Tuning a minibinder against the Lamassu protein LmuA

A helix-borne glutamate sets its negative charge beside a patch of isoleucine and leucine side chains on LmuA, a Lamassu protein from Bacillales. An 82-residue minibinder was modelled against this site, and each round of mutations was made on the running best and compared with it. All structures and effects on binding were predicted rather than measured, so they may be mistaken.

The target sequence, possibly a single domain: MDISSYPSLETYEARENTGSRSSNRLAMQISFAMWKIFELYQNEDFTVAMDCIDDVVIFKTSNENPTIVTYQLKTKDATTGNFELRKLIGDNVFLKMYDHIEKIDADVEEIYLITNNPLKFRKKTVNAERILFEKLDEDIKELIEENMSQSKVFADKGLSSKFIYSLVDMSFHNHREISQYKLNSLLMKEKIDISITAADALFNALQDILTTKQNYEFSLQDEFNTVLKKKSYSKTEFTSLLDNSKKINAYVLSFEDIRTNYKSKPLKLKEESLYRRAMASVKEKCNKSPNILQNINEDIFQYAKEQIDINDEITRIELVILLQSVFDDKINVELSKEEKEILYMQNIELALREG

The starting binder: SKQKKQAIETIRVALEIDPDNKDASRVLAMLLRAISAPEGEAKKMLEEAAKVIEPYIKRSSGEVRKIFEEAYERVKEIIKSL

Predicted structure:
Amino acid sequence: MDISSYPSLETYEARENTGSRSSNRLAMQISFAMWKIFELYQNEDFTVAMDCIDDVVIFKTSNENPTIVTYQLKTKDATTGNFELRKLIGDNVFLKMYDHIEKIDADVEEIYLITNNPLKFRKKTVNAERILFEKLDEDIKELIEENMSQSKVFADKGLSSKFIYSLVDMSFHNHREISQYKLNSLLMKEKIDISITAADALFNALQDILTTKQNYEFSLQDEFNTVLKKKSYSKTEFTSLLDNSKKINAYVLSFEDIRTNYKSKPLKLKEESLYRRAMASVKEKCNKSPNILQNINEDIFQYAKEQIDINDEITRIELVILLQSVFDDKINVELSKEEKEILYMQNIELALREG
Amino acid sequence: SKQKKQAIETIRVALEIDPDNKDASRVLAMLLRAISAPEGEAKKMLEEAAKVIEPYIKRSSGEVRKIFEEAYERVKEIIKSL
Repeated sequence: MDISSYPSLETYEARENTGSRSSNRLAMQISFAMWKIFELYQNEDFTVAMDCIDDVVIFKTSNENPTIVTYQLKTKDATTGNFELRKLIGDNVFLKMYDHIEKIDADVEEIYLITNNPLKFRKKTVNAERILFEKLDEDIKELIEENMSQSKVFADKGLSSKFIYSLVDMSFHNHREISQYKLNSLLMKEKIDISITAADALFNALQDILTTKQNYEFSLQDEFNTVLKKKSYSKTEFTSLLDNSKKINAYVLSFEDIRTNYKSKPLKLKEESLYRRAMASVKEKCNKSPNILQNINEDIFQYAKEQIDINDEITRIELVILLQSVFDDKINVELSKEEKEILYMQNIELALREG
Repeated sequence: SKQKKQAIETIRVALEIDPDNKDASRVLAMLLRAISAPEGEAKKMLEEAAKVIEPYIKRSSGEVRKIFEEAYERVKEIIKSL
């Protein structure tokens, strides 16, 4: 994402630091961001910013007209109830939305208020999946306009056609499952054929990435461009994550699998310690530098899969012995005996689950 | 094929008796590789397996020795048929 495509951001200050939030509301905010990534992936070029400018921000990087979409989220853990309009006013919800008109009007295309429970004012309920603020009932619209009129710019710009309300079907109890479903749907649409275990690892990796972006702490003196880059996640980065999920073996091997399926005798305590350290070391090397082990992992996996297919009586223990014979001297990364064994066992378990 | 599987099974018995036997494990790996290898490479691997078995027979005794003697004979028969 090139920030120079958004002139309004050249003078934007990194002063919008979020206060303390409940872990449940932050988790739902991450799920919402994932849903937008999955919805946009096939048809848009985009960058997502977490907790920067607004709760979730989409930079659309279309070659013709780069634009910004902002999302302010208000979520409740309870599955019933409403967001009272006057309480939202007291919480400065609409003034925070109008700040985007003051600061980034030239670049912002849409300014969303997202809730997971309907809005309420007197006898009226707003529960639309998507409605422009200008189409809200007149008394609701007038109350919002009265609040936004506190902005000195309101006299000139009024109630912008950019303001949108949207009710989303998201709860504390369902947001993770819906997010997983949406990822799996995207994988199907992209014809990405990976194991359930690899898909779960991909989901957890994406969740961890967005959580890290959201939780990035910055000084009020930090330059906005630097803060924005730290809090941003691009379509290109997500494409790389998808590509890596096709090539990186998921960690399907537990220590219990080693004891139960790969050893004919109980392990001594020193042996257990060596294997536990080897498991951690292999995991670290795979995660830090996929290229360092990526090609050898692919070779081991393909060979293991072939041998399982043609050798219908081969056991796990025997397949490790065979892999040691073929690959011990071909691994050009310095690995201990136990680390090499973990690599072989991991690929055997992956080959068995994907066959 | 049937003879290669029989040689493998003979070495499996040795590994049941002594799972830490490095010579038996090395022979097993050579036999397993020979199953999927082209005939020329399979013969070379079996010749190397025989070279591993032969001196081990001299170092072993009892039931383990008998098992390795049987494995040696089976490997030699396979080599001869190739």

In the starting model, the binder's second helix lay against target residues I314, E318, I321, L322 and V326. Binder R12 reached from the first helix to target E313 and E318, while a binder loop met target K265. Below, every residue numbered above 82 belongs to the target, and the rest to the binder.

Round 1 made the loop mutation D20S, and predicted binding was essentially unchanged. D20 had formed a salt bridge with K265, which neutral serine cannot do. That bridge may be dispensable, although the variant's placement was uncertain. The starting design was retained.

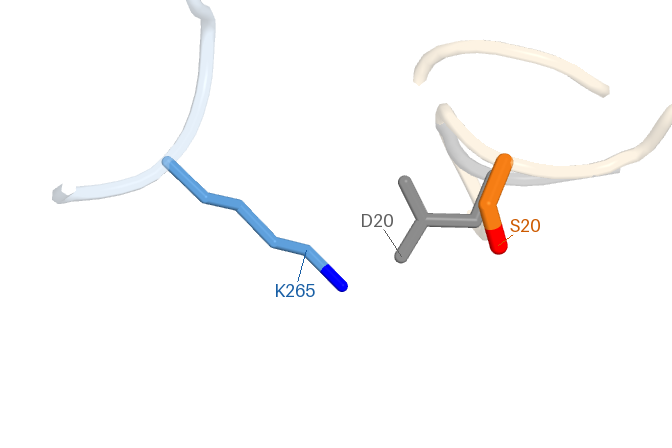
D20S beside target K265, with the old side chain in gray, the new in orange and target residues in blue. These views use one predicted model apiece and draw its polar contacts as dashes; some don't hold up in repeat predictions, and the text doesn't count them.

Round 2 combined R12E, S25N and R33M, and the variant ranked lower. R12 had formed salt bridges with E313 and E318, so a glutamate there may have been repelled. On the second helix, S25 had touched I321, while R33 had rested on L322 and V326 and hydrogen-bonded to S325. No reliable arrangement emerged to separate these effects.

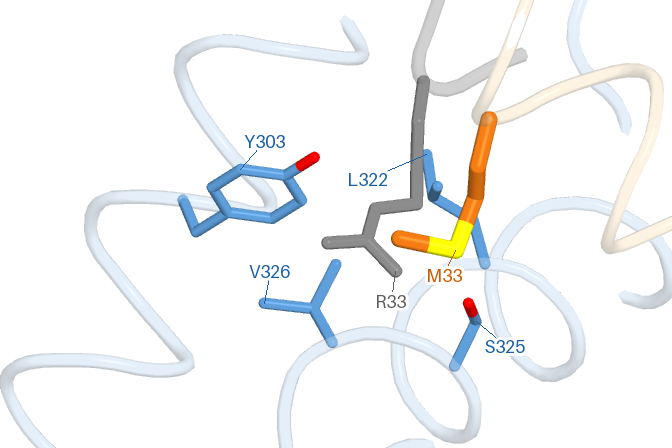
R33M overlaid on the earlier design's pose, with target Y303, L322, S325 and V326.

In round 3, L28I, Y56H and R59K together scored below the starting design. L28 had leaned against E318, and isoleucine, which branches nearer the backbone, may have fitted there less well. Y56 and R59, on the third helix, had made no lasting target contact. With the new geometry uncertain, the cause stayed open.

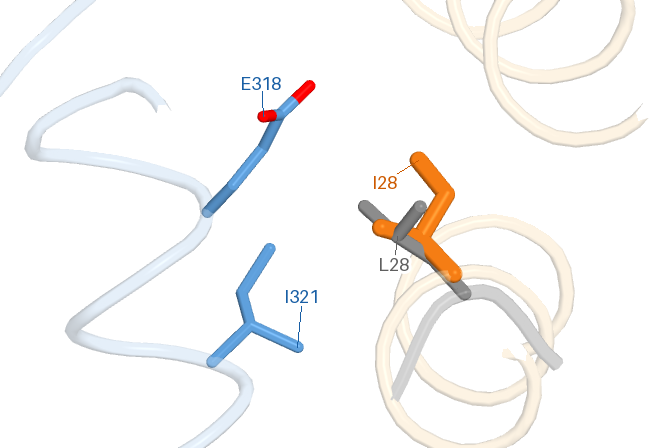
L28I near target E318 and I321.

Round 4 introduced L28F and L32F, a pair expected to reduce affinity. These leucines sat a turn apart on the second helix, L28 against E318 and L32 against I314 and L322. Rigid aromatic rings may have been too bulky there, though the model could not place them dependably.

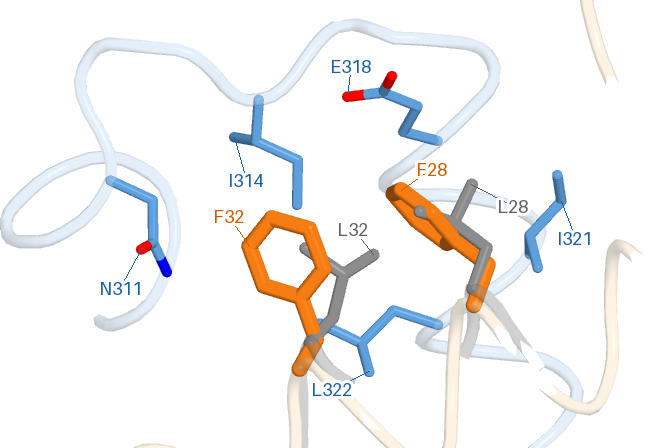
L28F and L32F among target N311, I314, E318, I321 and L322.

With S25I alone in round 5, the modelled interface improved greatly. Both the old serine and the new isoleucine touched I321, but the mutation replaced a small polar side chain with a larger hydrocarbon one. This probably covered the hydrophobic target residue better, even though A29 no longer packed against it. The variant became the running best.

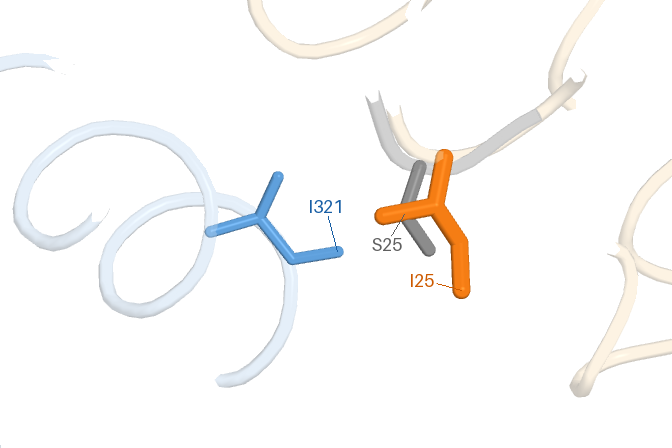
S25I next to target I321.

Round 6 paired R12Q with L32Y and ranked far lower. R12 had hydrogen-bonded to the backbone of E313 and formed salt bridges with E313 and E318, bridges that glutamine lacks the charge to keep. Tyrosine added bulk and a hydroxyl where L32 had nestled against I314, E318 and L322. Either could have hurt, and the binder's position was left unresolved.

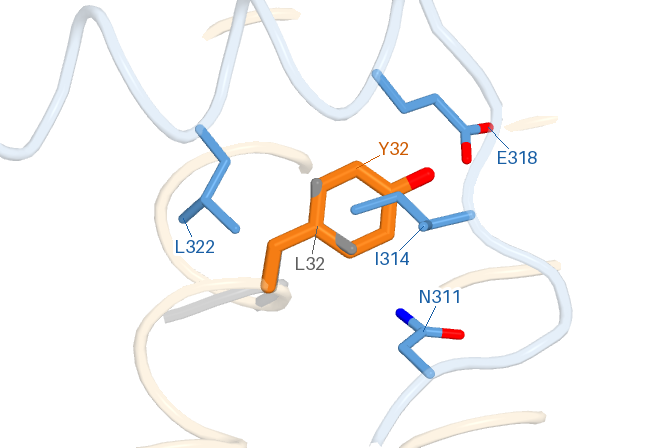
L32Y superimposed on the earlier design's pose, with target N311, I314, E318 and L322.

Round 7 tested I35F, late in the second helix, and predicted binding was sharply reduced. I35 had only grazed I310 and N311, and the phenylalanine found no stable contact. The ring may have been poorly accommodated in this design, but losing such light contacts hardly explains so large a drop.

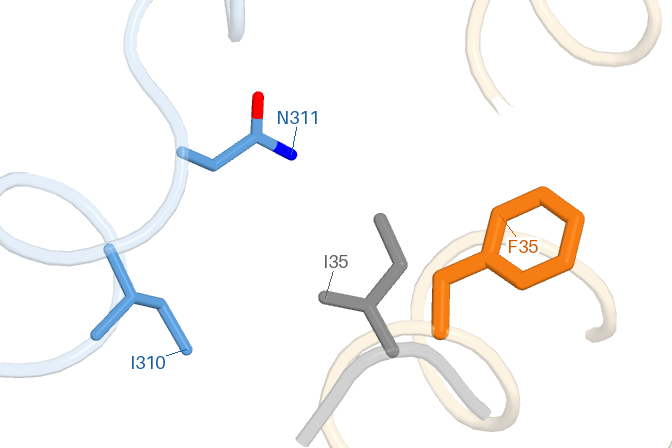
I35F with target I310 and N311.

R12V and I35T followed in round 8, scoring far below the running best. Valine has neither the reach nor the charge that had let R12 engage E313 and E318, and threonine made position 35 more polar near I310. The complex could not be modelled with confidence, so each mutation's share was unknown.

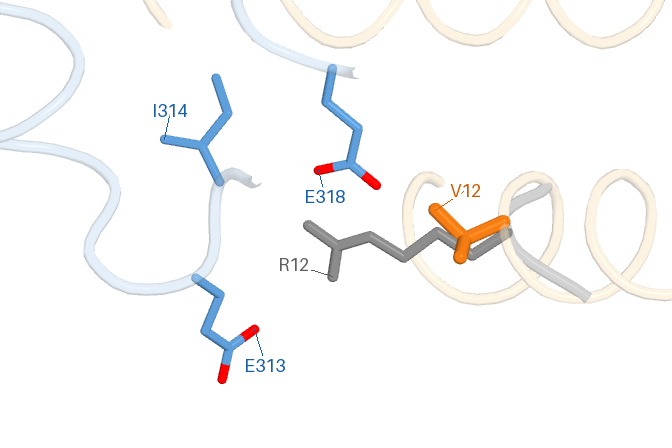
R12V laid onto the earlier design's pose, with target E313, I314 and E318.

Round 9 brought L28M and M45L, which together were expected to enhance affinity. Whereas L28 had contacted E318, the longer, more flexible methionine reached I321 as well. Position 45, on the third helix, had no steady target contact before or after. The added packing is a plausible cause, but neither mutation was tested alone, and both were carried forward.

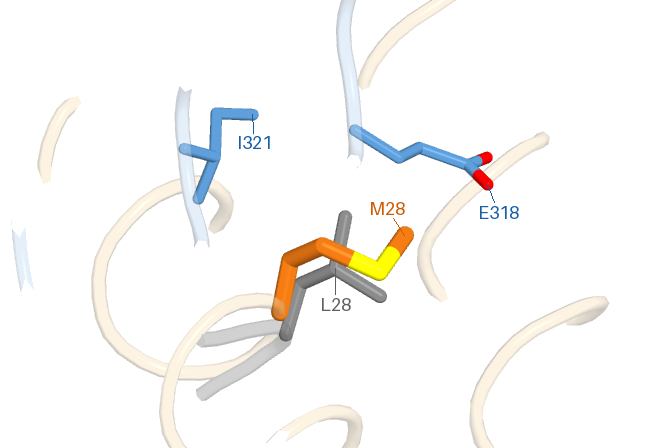
L28M alongside target E318 and I321.

In round 10, the single mutation L32V made the modelled interface deteriorate severely. Leucine had spanned I314, E318 and L322, whereas the valine variant had no well-defined placement. Valine is shorter and less suited to helices, suggesting that this position needed leucine's reach and shape as well as its hydrophobicity.

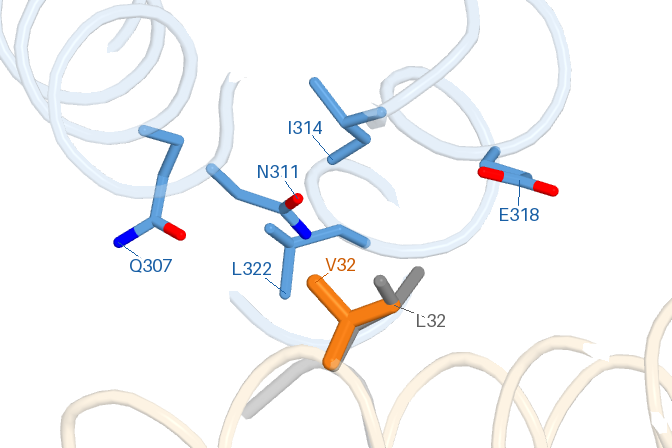
L32V overlaid on the earlier design's pose, with target Q307, N311, I314, E318 and L322.

Round 11 joined D20E to A29K, and the result ranked far lower. D20E kept the charge that had paired with K265 but lengthened the side chain. A29 had just brushed I321, L322 and S325, so a long, charged lysine may have crowded a largely nonpolar spot. No trustworthy geometry was available to confirm this.

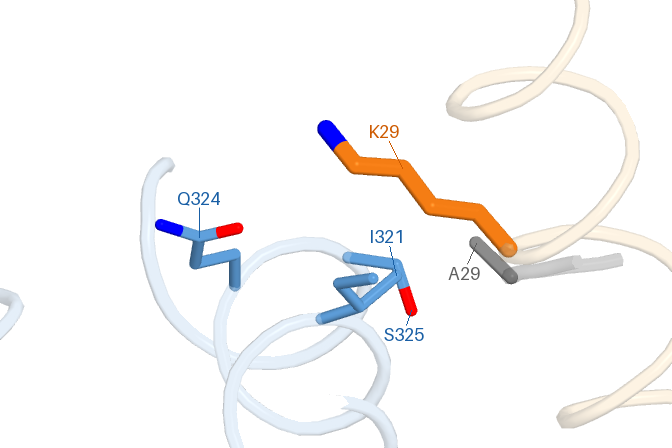
A29K near target I321, Q324 and S325.

With R12E, A29M and L32M in round 12, predicted binding was greatly reduced. The mutations reversed the charge that had paired with E318, enlarged the small residue facing I321, L322 and S325, and replaced the leucine lying against I314, E318 and L322. Any of these might have contributed, and the new contacts could not be established.

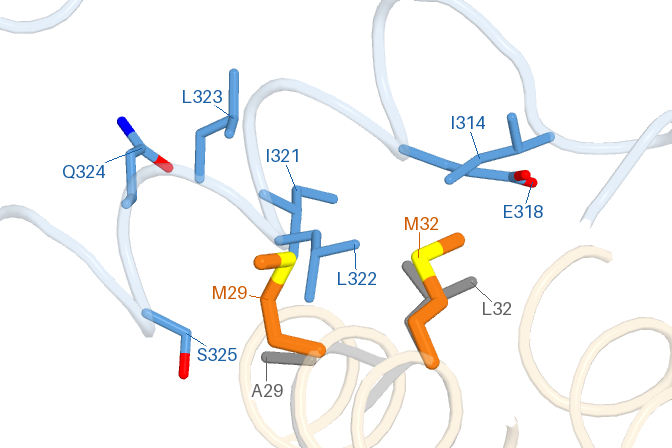
A29M and L32M on the earlier design's pose, with target I314, E318, I321, L322, L323, Q324 and S325.

Round 13 combined R26E, M30L and I35F on the second helix and scored above the running best. This time F35 settled against I310 and N311, while M28 lost its contact with I321. Positions 26 and 30 had no persistent target contact in either form. Since I35F had fared badly in round 7, its effect apparently depended on its companions here or on the mutations from round 9. All three were kept.

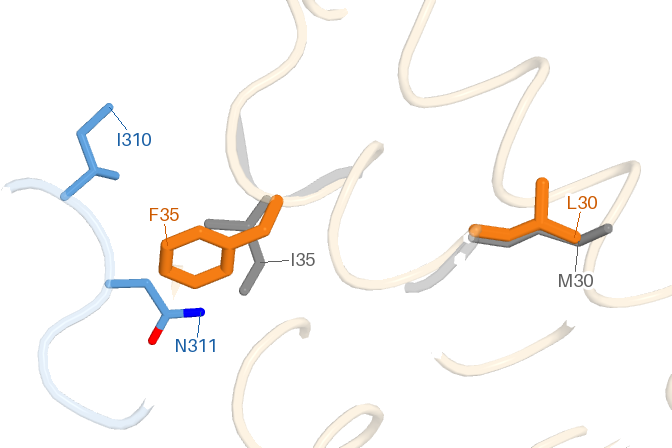
I35F and M30L, with target I310 and N311.

Round 14 tried A29G and E39P, leaving predicted binding about the same. Glycine skimmed I321, L322 and S325 as alanine had, and position 39, on the third helix, still held no steady target contact. M28 regained I321, and R33 gained packing and a backbone hydrogen bond with S325. Meanwhile K5 lost a salt bridge to D312 and P19 lost its contact with S264, perhaps offsetting those gains. Neither mutation was kept.

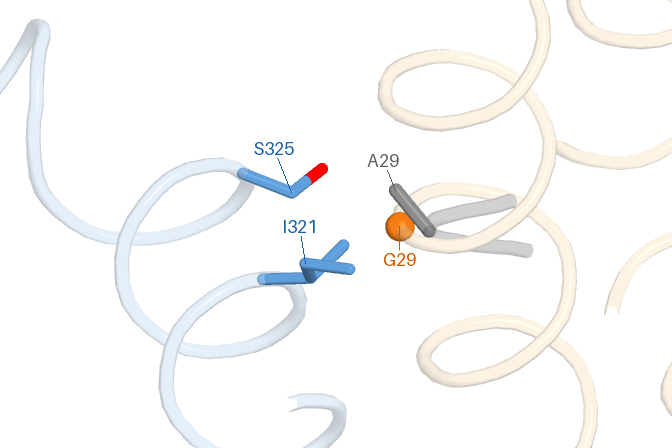
A29G beside target I321 and S325.

The best design overall came from round 13 and carried S25I, R26E, L28M, M30L, I35F and M45L. It ranked far higher than the start, and its interface was predicted with confidence.

The final binder: SKQKKQAIETIRVALEIDPDNKDAIEVMALLLRAFSAPEGEAKKLLEEAAKVIEPYIKRSSGEVRKIFEEAYERVKEIIKSL

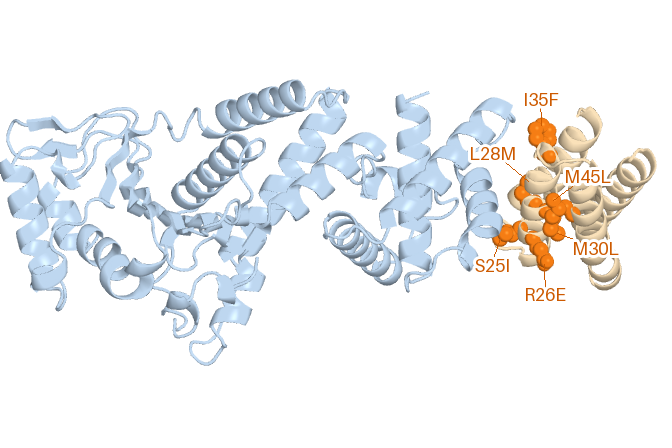
The whole final complex, with the target in pale blue, the binder in pale orange and side chains that differ from the start as orange spheres.

Against this target, the predictions favored a helix with a closely fitted hydrophobic face. The clearest preferences were isoleucine at binder position 25, against I321, and leucine at 32, against I314, E318 and L322. Methionine at 28, on E318, and phenylalanine at 35, on I310 and N311, were favored only within combinations, while position 29 tolerated small alanine or glycine.

Around that face, the best model kept R12 paired with E318 and bonded to the backbone of E313, R33 on L322, V326 and S325, and S36 hydrogen-bonded to Q307. Salt bridges from K5 to D312 and from D20 to K265 appeared less essential. The predictions argued directly against shortening L32 to valine. With less certainty, because the mutations came in groups, they also disfavored removing the positive charge at 12, placing aromatic rings at 28 or 32, and putting long side chains at 29.